Side-chain changes in a minibinder against the biotin carboxyl carrier protein

Exposed strand edges, clustered carboxylates and nonpolar side chains lie close together at this site, so a binder has to reconcile hydrogen bonding, charge and packing across one surface. The target is the biotin carboxyl carrier protein of bacterial acetyl-CoA carboxylase, and the binder has 63 residues. Every structure and every effect on binding reported here comes from computation, not experiment.

Target sequence: MEIEDIRKLIELMRENDLTEFEMEDQGFRISLKRGTAEVSNQSMATGIMPVPTAPPATPSQPPAQPGSVETKDEEGGLIPIKAPMVGTFYRASSPEADPFVSLGQEIEEDSVVCIIEAMKVMNEIKAETKGIIRKILVENATPVEFGQVLFLVEPR

Starting binder sequence: GYPHGRIRVRIEFKSGFAYWFNLDALTDRDMEEHFRLSPMSRREKRGFRRRVRFLRRVERRRQ

Folding the sequences together gives this model.
Amino acid sequence: MEIEDIRKLIELMRENDLTEFEMEDQGFRISLKRGTAEVSNQSMATGIMPVPTAPPATPSQPPAQPGSVETKDEEGGLIPIKAPMVGTFYRASSPEADPFVSLGQEIEEDSVVCIIEAMKVMNEIKAETKGIIRKILVENATPVEFGQVLFLVEPR
Amino acid sequence: GYPHGRIRVRIEFKSGFAYWFNLDALTDRDMEEHFRLSPMSRREKRGFRRRVRFLRRVERRRQ
């Protein structure tokens, strides 16, 4: 890839509100990220590589149920993460990669929890809620429908 | 299964939505059908098309 191509790519990123662009070809990688200006104060940049914040603590017998009266469902207090589109559910970015999330893992609103693949395009699905993954309701490499519950999250 | 291609591209928009694919395996038909299935906006679809077209041009020049 020539320097001229990279400059044009940067211009396209500005014109179309792209913040990141990554490209990989058999050991050749290019990654472009907009807004790499300096850290404005002495605090660390927030772009530090995400690290799972907590190891699984103990296998837990969960605490008491949240409410006692209103619902008959045993899912009380769990928030579903639902499929925003039809496609094929994947737990990882490739067969060799670790799953994005596992049971008991703490997640943030912007955490990627899975991929839904449609027509050879992988769509990253974000949690949009903070908490702990308590159930994973779909098997890897299986089809999902719009609105289908993928995960159940215990809110924090 | 997972598609394997030589060129993996990841595009993330300011909205936070991110998409990735293999440039050498994606056809225009696949891309347009994906647009019908996904919650992408008209602006995002246009930006996606422009990137694919541009990257295909860049890739051809690497010969």

Each step mutates the current lead, meaning the best binder so far. All mutations are in the binder, and target residues are identified as such.

Step 1. Arg10→Met/Arg61→Phe is predicted to be unfavorable for binding. In the starting design, Arg10 on the first strand forms salt bridges with target Glu20 and Glu124, and binder Arg61 on the second helix pairs with target Asp5. Neither nonpolar replacement can pair with a carboxylate, but the variant has no reliable model to show which change matters.

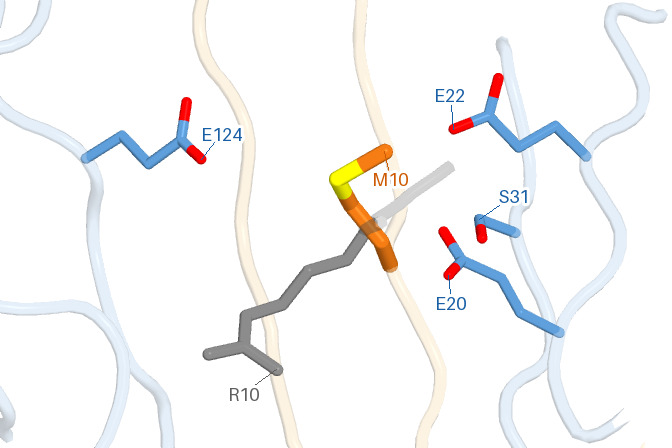
Arg10→Met near target Glu20, Glu22 and Glu124, with the old side chain gray, the new one orange and target residues blue. These views use one predicted model apiece and draw its polar contacts as dashes; the discussion ignores those that don't recur across predictions.

Step 2. Applied to the current lead, Phe21→Gln/Arg29→Tyr/Arg43→Phe strongly disfavors predicted binding. Phe21, on the binder's second strand, rests against target Val121, whereas the two helical arginines make little or no contact. Loss of nonpolar cover for that valine is a plausible cause, although the variant cannot be placed with confidence.

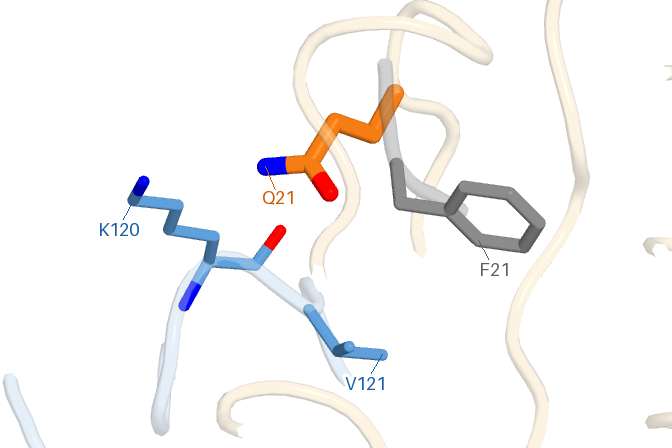
Phe21→Gln, overlaid on the earlier design's pose, beside target Lys120 and Val121.

Step 3. Introducing Arg6→Ala/Arg8→Lys/Phe54→Glu is expected to lower binding to the target. In the lead, loop residue Arg6 pairs with target Asp25, and binder Arg8 bonds through its backbone to target Glu24. Phe54, on the binder's second helix, lies against target Asp5, Lys8, Leu9 and Leu12. The new arrangement is uncertain, but a carboxylate probably suits those leucines and the aspartate poorly.

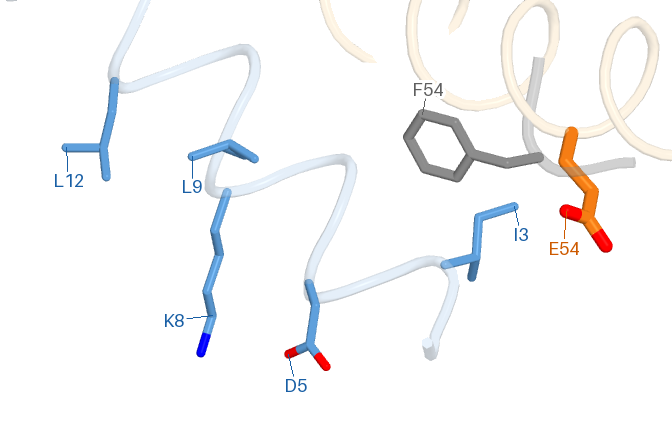
Phe54→Glu beside target Asp5, Lys8, Leu9 and Leu12.

Step 4. The main point about Arg10→Tyr/Glu12→Lys/His34→Phe is that it greatly strengthens the modelled interaction. On the binder's first strand, Lys12 turns a like-charge approach to target Glu20 into a salt bridge, while binder Tyr10 keeps the backbone pairing but gives up the arginine's salt bridges. On the first helix, Phe34 loses the histidine's hydrogen bond to target Asn123, retains its packing around target Ala118, Met119 and Val121, and reaches target Met85. Charge matching and nonpolar packing may both contribute. This variant becomes the current lead.

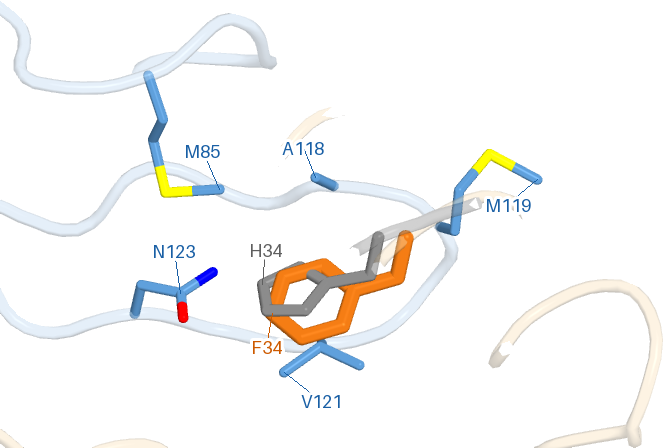
His34→Phe among target Met85, Ala118, Met119, Val121 and Asn123.

Step 5. Val9→Lys/Gly16→Glu/Phe54→Ser is flagged for a large predicted affinity loss. Binder Val9, on the first strand, contacts target Phe21 and Met23, while binder Gly16 only grazes the target. No dependable pose emerges, but lysine would bring charge to a nonpolar patch, and serine would leave the target's helical leucines less covered.

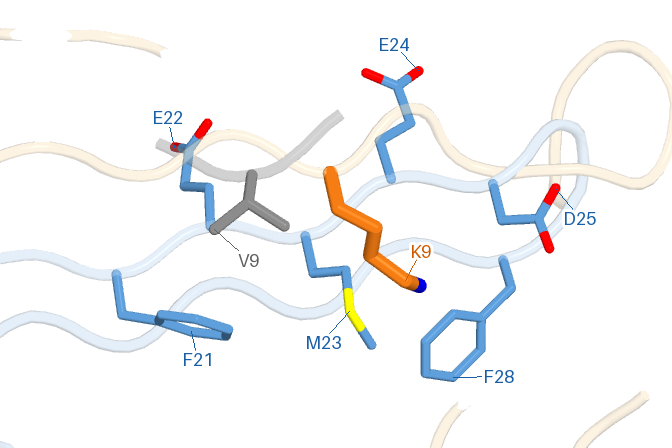
Val9→Lys, overlaid on the earlier design's pose, near target Phe21 and Met23.

Step 6. Tyr2→Asn/Phe34→Gln/Phe54→Gln is computed to be highly unfavorable for binding. Tyr2, in the binder's N-terminal loop, lies against target Tyr90, Ser93, Ser94, Pro95 and Met122. Small polar amides replace aromatic rings at three separate patches, which probably costs packing, though the resulting complex is too uncertain to interpret.

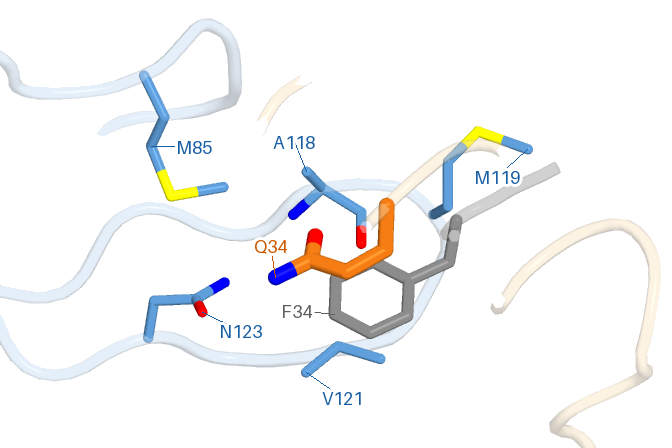
Phe34→Gln among target Met85, Ala118, Met119, Val121 and Asn123.

Step 7. Applied to the current lead, Ile11→Met/Ala25→Ser/Asp30→Gln strongly disfavors computed binding. On the first strand, Met11 keeps the contacts with target Leu18 and Phe21. Target Lys120, however, loses both a hydrogen bond from the binder's loop backbone at position 25 and a salt bridge from Asp30 on the binder's first helix. Releasing this lysine may account for the decline.

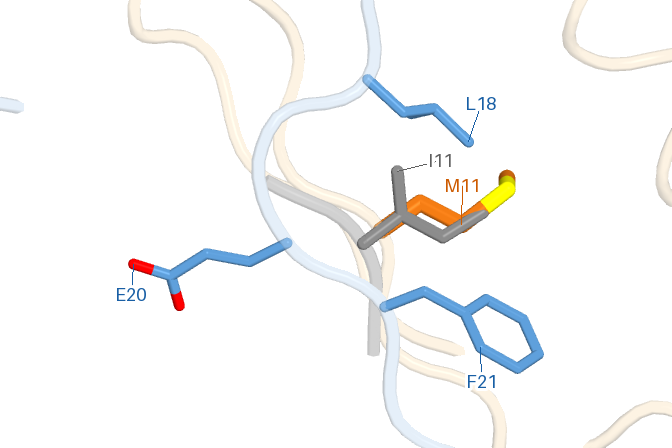
Ile11→Met beside target Leu18, Glu20 and Phe21.

Step 8. Introducing Phe13→Leu/Arg50→Ile/Val58→Asp is predicted to lower binding sharply. On the first strand, Leu13 still touches target Leu18. On the binder's second helix, Ile50 loses a salt bridge to target Glu15 and scarcely reaches target Leu12, while binder Asp58 sets a carboxylate beside target Asp5. That repulsion and the thinner packing are likely contributors.

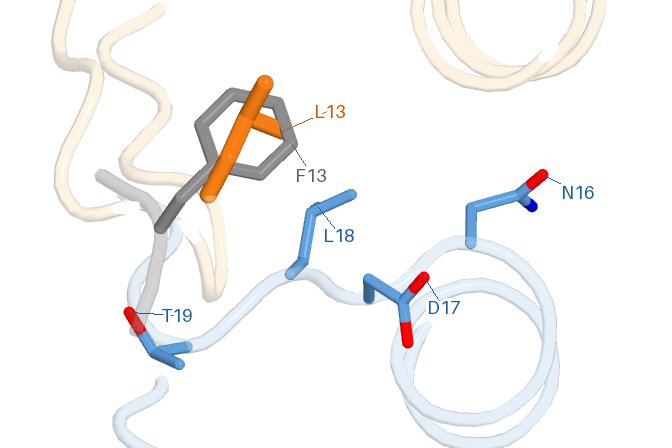
Phe13→Leu near target Asn16, Asp17, Leu18 and Thr19.

Step 9. The expected effect of Phe34→Ile/Arg50→Phe/Arg62→Tyr is a much weaker interaction. Arg62, near the end of the binder's second helix, pairs with target Asp25, so this set removes two salt-bridging arginines. Branched isoleucine may also fit poorly where the flat ring of binder Phe34 lies. Without a trustworthy pose, both explanations remain tentative.

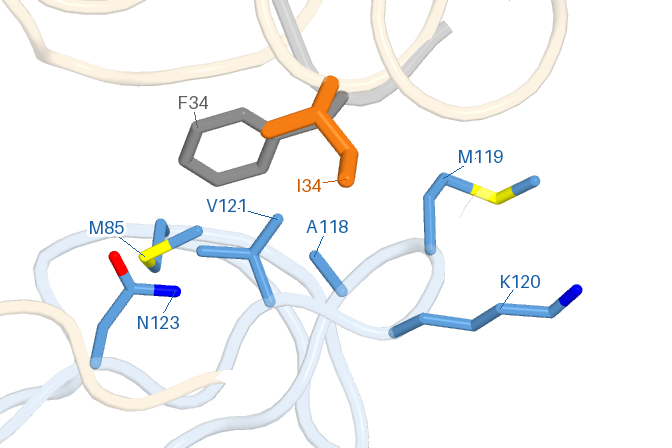
Phe34→Ile, overlaid on the earlier design's pose, near target Met85, Met119 and Val121.

Step 10. Arg6→Trp/Tyr19→Val/Leu37→Phe points to a large loss of predicted affinity. In the lead, Arg6 pairs with target Asp25, second-strand Tyr19 covers target Val121 and Asn123, and first-helix Leu37 meets target Met119. The changes in size could disturb this packing, but the variant's placement is unresolved and no single cause stands out.

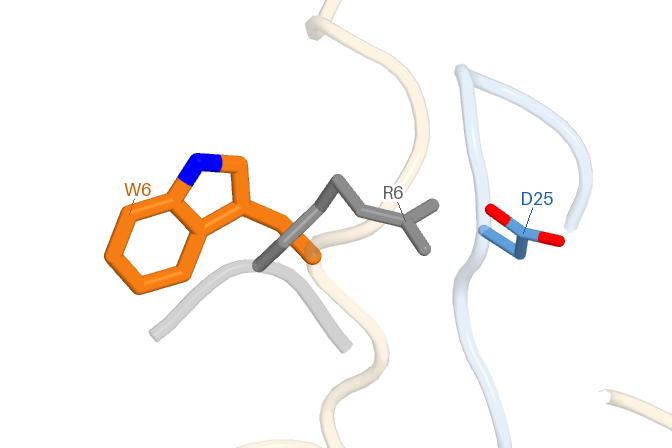
Arg6→Trp beside target Asp25.

Step 11. Arg8→Pro/Trp20→Arg is predicted to be very unfavorable for binding. Both strand positions keep their backbone hydrogen bonds. Binder Pro8 adds packing against target Glu24, and binder Arg20 gains a salt bridge to target Glu124. Elsewhere, the link from binder Arg6 to target Asp25 disappears, as does a hydrogen bond from binder Phe13 to target Thr19. These mixed changes do not readily explain so large a loss.

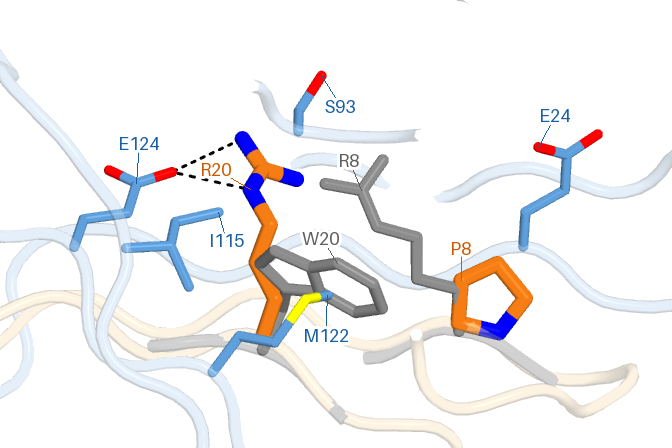
Trp20→Arg and Arg8→Pro with target Glu24, Ser93, Ile115, Met122 and Glu124.

Step 12. In the current lead, Phe21→Asn/Leu26→Met/Glu33→Gln strongly disfavors modelled binding. Binder Leu26 makes only glancing contact from a loop, and first-helix Glu33 leans on target Met119. As in step 2, an amide replaces the ring next to target Val121 and no well-defined complex results. This suggests, without isolating it, a role for binder Phe21 in packing or folding.

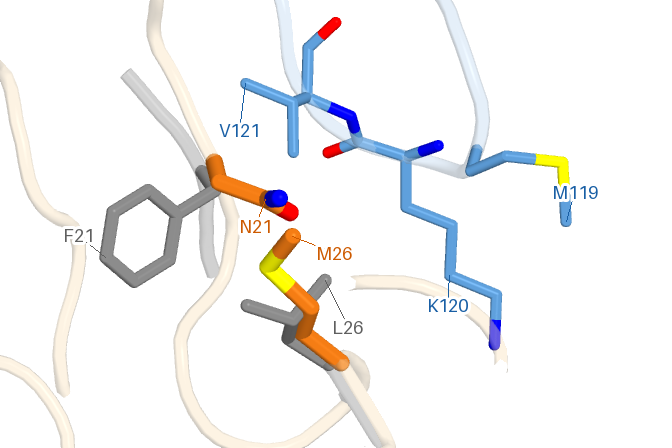
Phe21→Asn and Leu26→Met, overlaid on the earlier design's pose, near target Met119, Lys120 and Val121.

Step 13. Introducing Tyr2→Phe/Ala18→Met/Ser38→Arg is expected to lower binding. Binder Phe2 preserves the ring's packing but loses the hydrogen bond to the backbone of target Ala92. Second-strand Met18 keeps the contacts with target Glu124, and loop residue Arg38 settles against target Met85. The missing hydroxyl is the most visible cost, although either bulkier side chain could contribute.

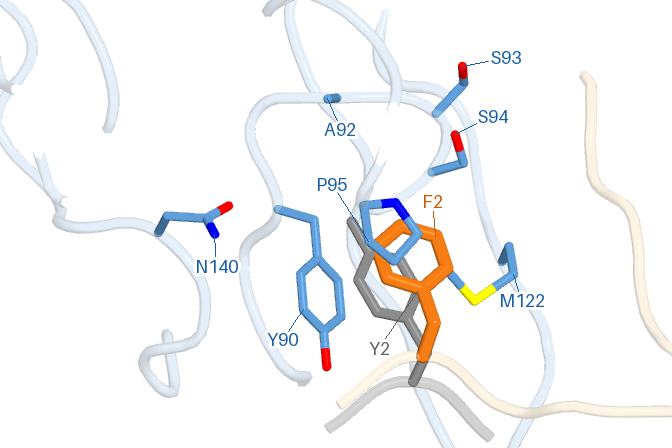
Tyr2→Phe beside target Tyr90, Ala92, Ser93, Ser94 and Pro95.

Step 14. Tyr2→Pro/Lys14→Ala/Ala25→Asp greatly weakens the computed interaction. Binder Pro2 retains only target Pro95 and Met122, giving up the hydrogen bond and much of the tyrosine's packing. In the binder's other loops, Ala14 loses contact with target Thr19, while the new aspartate keeps the backbone bond to target Lys120. The result is again consistent with a preference for tyrosine at binder position 2.

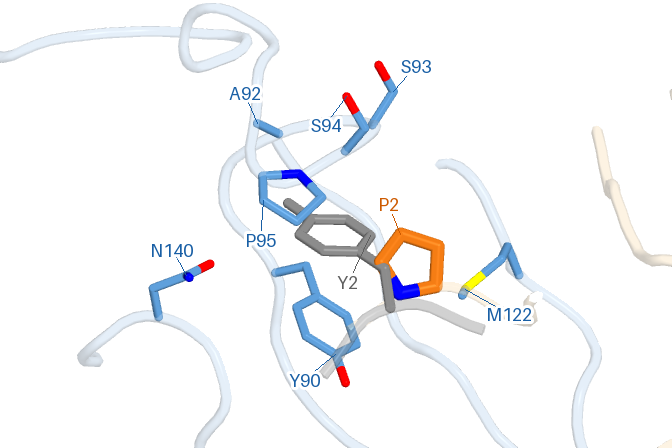
Tyr2→Pro near target Tyr90, Ala92, Pro95 and Met122.

Step 15. Phe17→Leu/Glu33→Arg/Arg61→Lys is flagged for a steep drop in predicted affinity. Binder position 17, on the second strand, has little target contact to lose, and binder Arg33 still meets target Met119. Binder Lys61 keeps its positive charge but no longer forms the salt bridge to target Asp5, perhaps because it lacks arginine's reach. Effects within the binder may also matter.

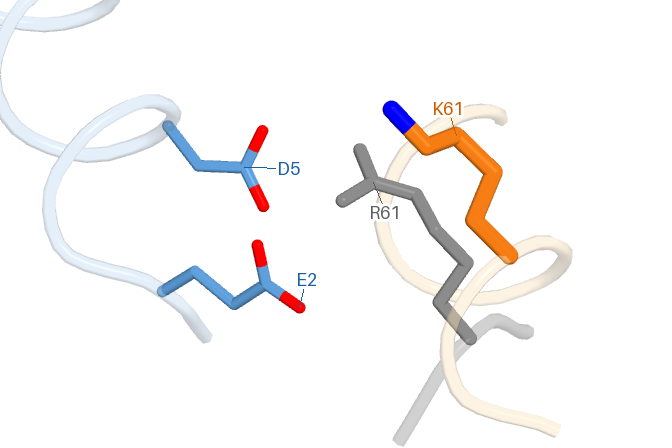
Arg61→Lys near target Glu2 and Asp5.

Step 16. Arg50→Val/Arg51→Phe is predicted to be favorable for binding. On the binder's second helix, Arg51 touches only target Leu18, whereas its replacement fits among target Leu9, Leu12, Met13, Leu18 and Phe21. Binder Val50 keeps contact with target Leu12 and sheds both the salt bridge to target Glu15 and a like-charge approach to target Lys8. Filling the nonpolar pocket seems the likeliest benefit, though the mutations are not tested separately. Both are carried forward.

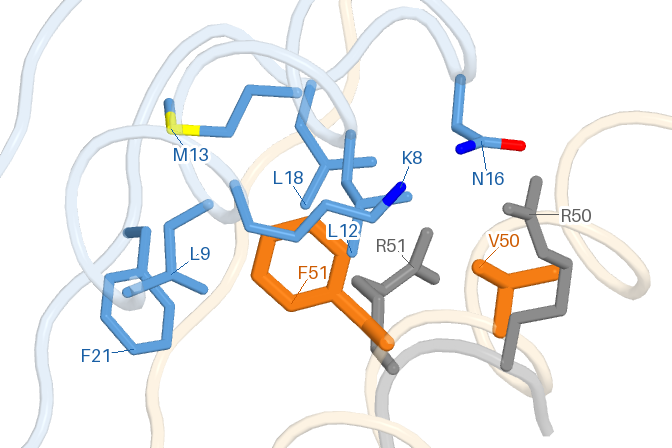
Arg51→Phe and Arg50→Val with target Lys8, Leu9, Leu12, Met13, Leu18 and Phe21.

Step 17. Applied to the current lead, Arg8→Pro/Tyr10→Arg/Trp20→Arg favors predicted binding. The restored binder Arg10 forms salt bridges with target Glu20, Glu22 and Glu124. Binder Arg20 trades packing against target Ser93 and Ile115 for a salt bridge to target Glu124, and binder Pro8 rests on target Glu24. Two of these mutations fare badly in step 11, where position 10 is tyrosine and the step 16 changes are absent. The arginines may work together over the acidic cluster, but the altered background could also matter. All three mutations are kept.

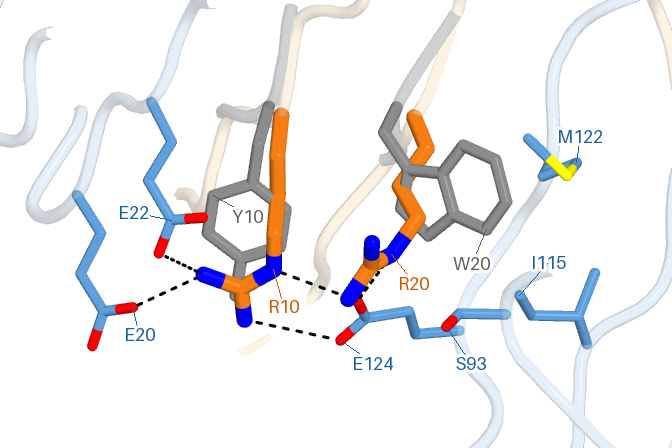
Trp20→Arg and Tyr10→Arg with target Glu20, Glu22, Met122 and Glu124.

The step 17 variant is the best design overall, with predicted binding far better than the starting design's. Its net mutations are Arg8→Pro/Glu12→Lys/Trp20→Arg/His34→Phe/Arg50→Val/Arg51→Phe.

Final binder sequence: GYPHGRIPVRIKFKSGFAYRFNLDALTDRDMEEFFRLSPMSRREKRGFRVFVRFLRRVERRRQ

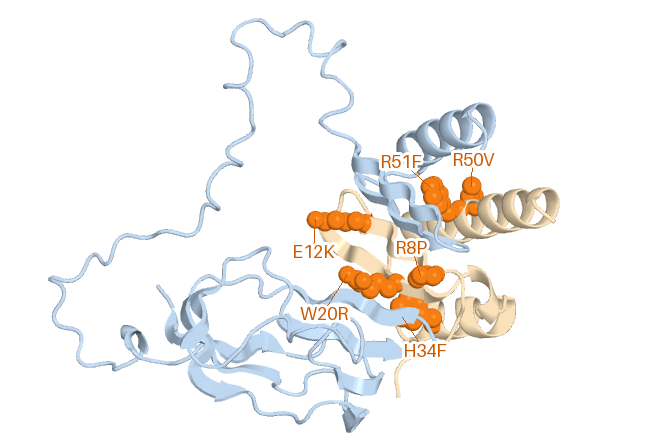
The final complex, with the target pale blue, the binder pale orange and side chains that differ from the start as orange spheres.

The predictions favor a binder that pairs its backbone with two target strand edges, around target Thr19 to Glu24 and Met122 to Glu124. Over the glutamates there, they favor positive side chains, namely binder Arg10, Lys12 and Arg20 in combination. Binder Asp30, Arg61 and Arg62 supply further salt bridges to target Lys120, Asp5 and Asp25, respectively.

At the nonpolar patches, the predictions favor aromatic rings: binder Phe51 and Phe54 against the target's helical leucines, binder Phe34 among target Met85, Met119 and Val121, and binder Tyr2 with its hydroxyl at the backbone of target Ala92. They also favor keeping binder Val9, Phe21 and Val58 nonpolar. They disfavor polar replacements at these packing positions, carboxylates facing target acids, and the loss of partners for target Lys120. Because every step combines mutations, each of these preferences is an inference and may depend on the surrounding sequence.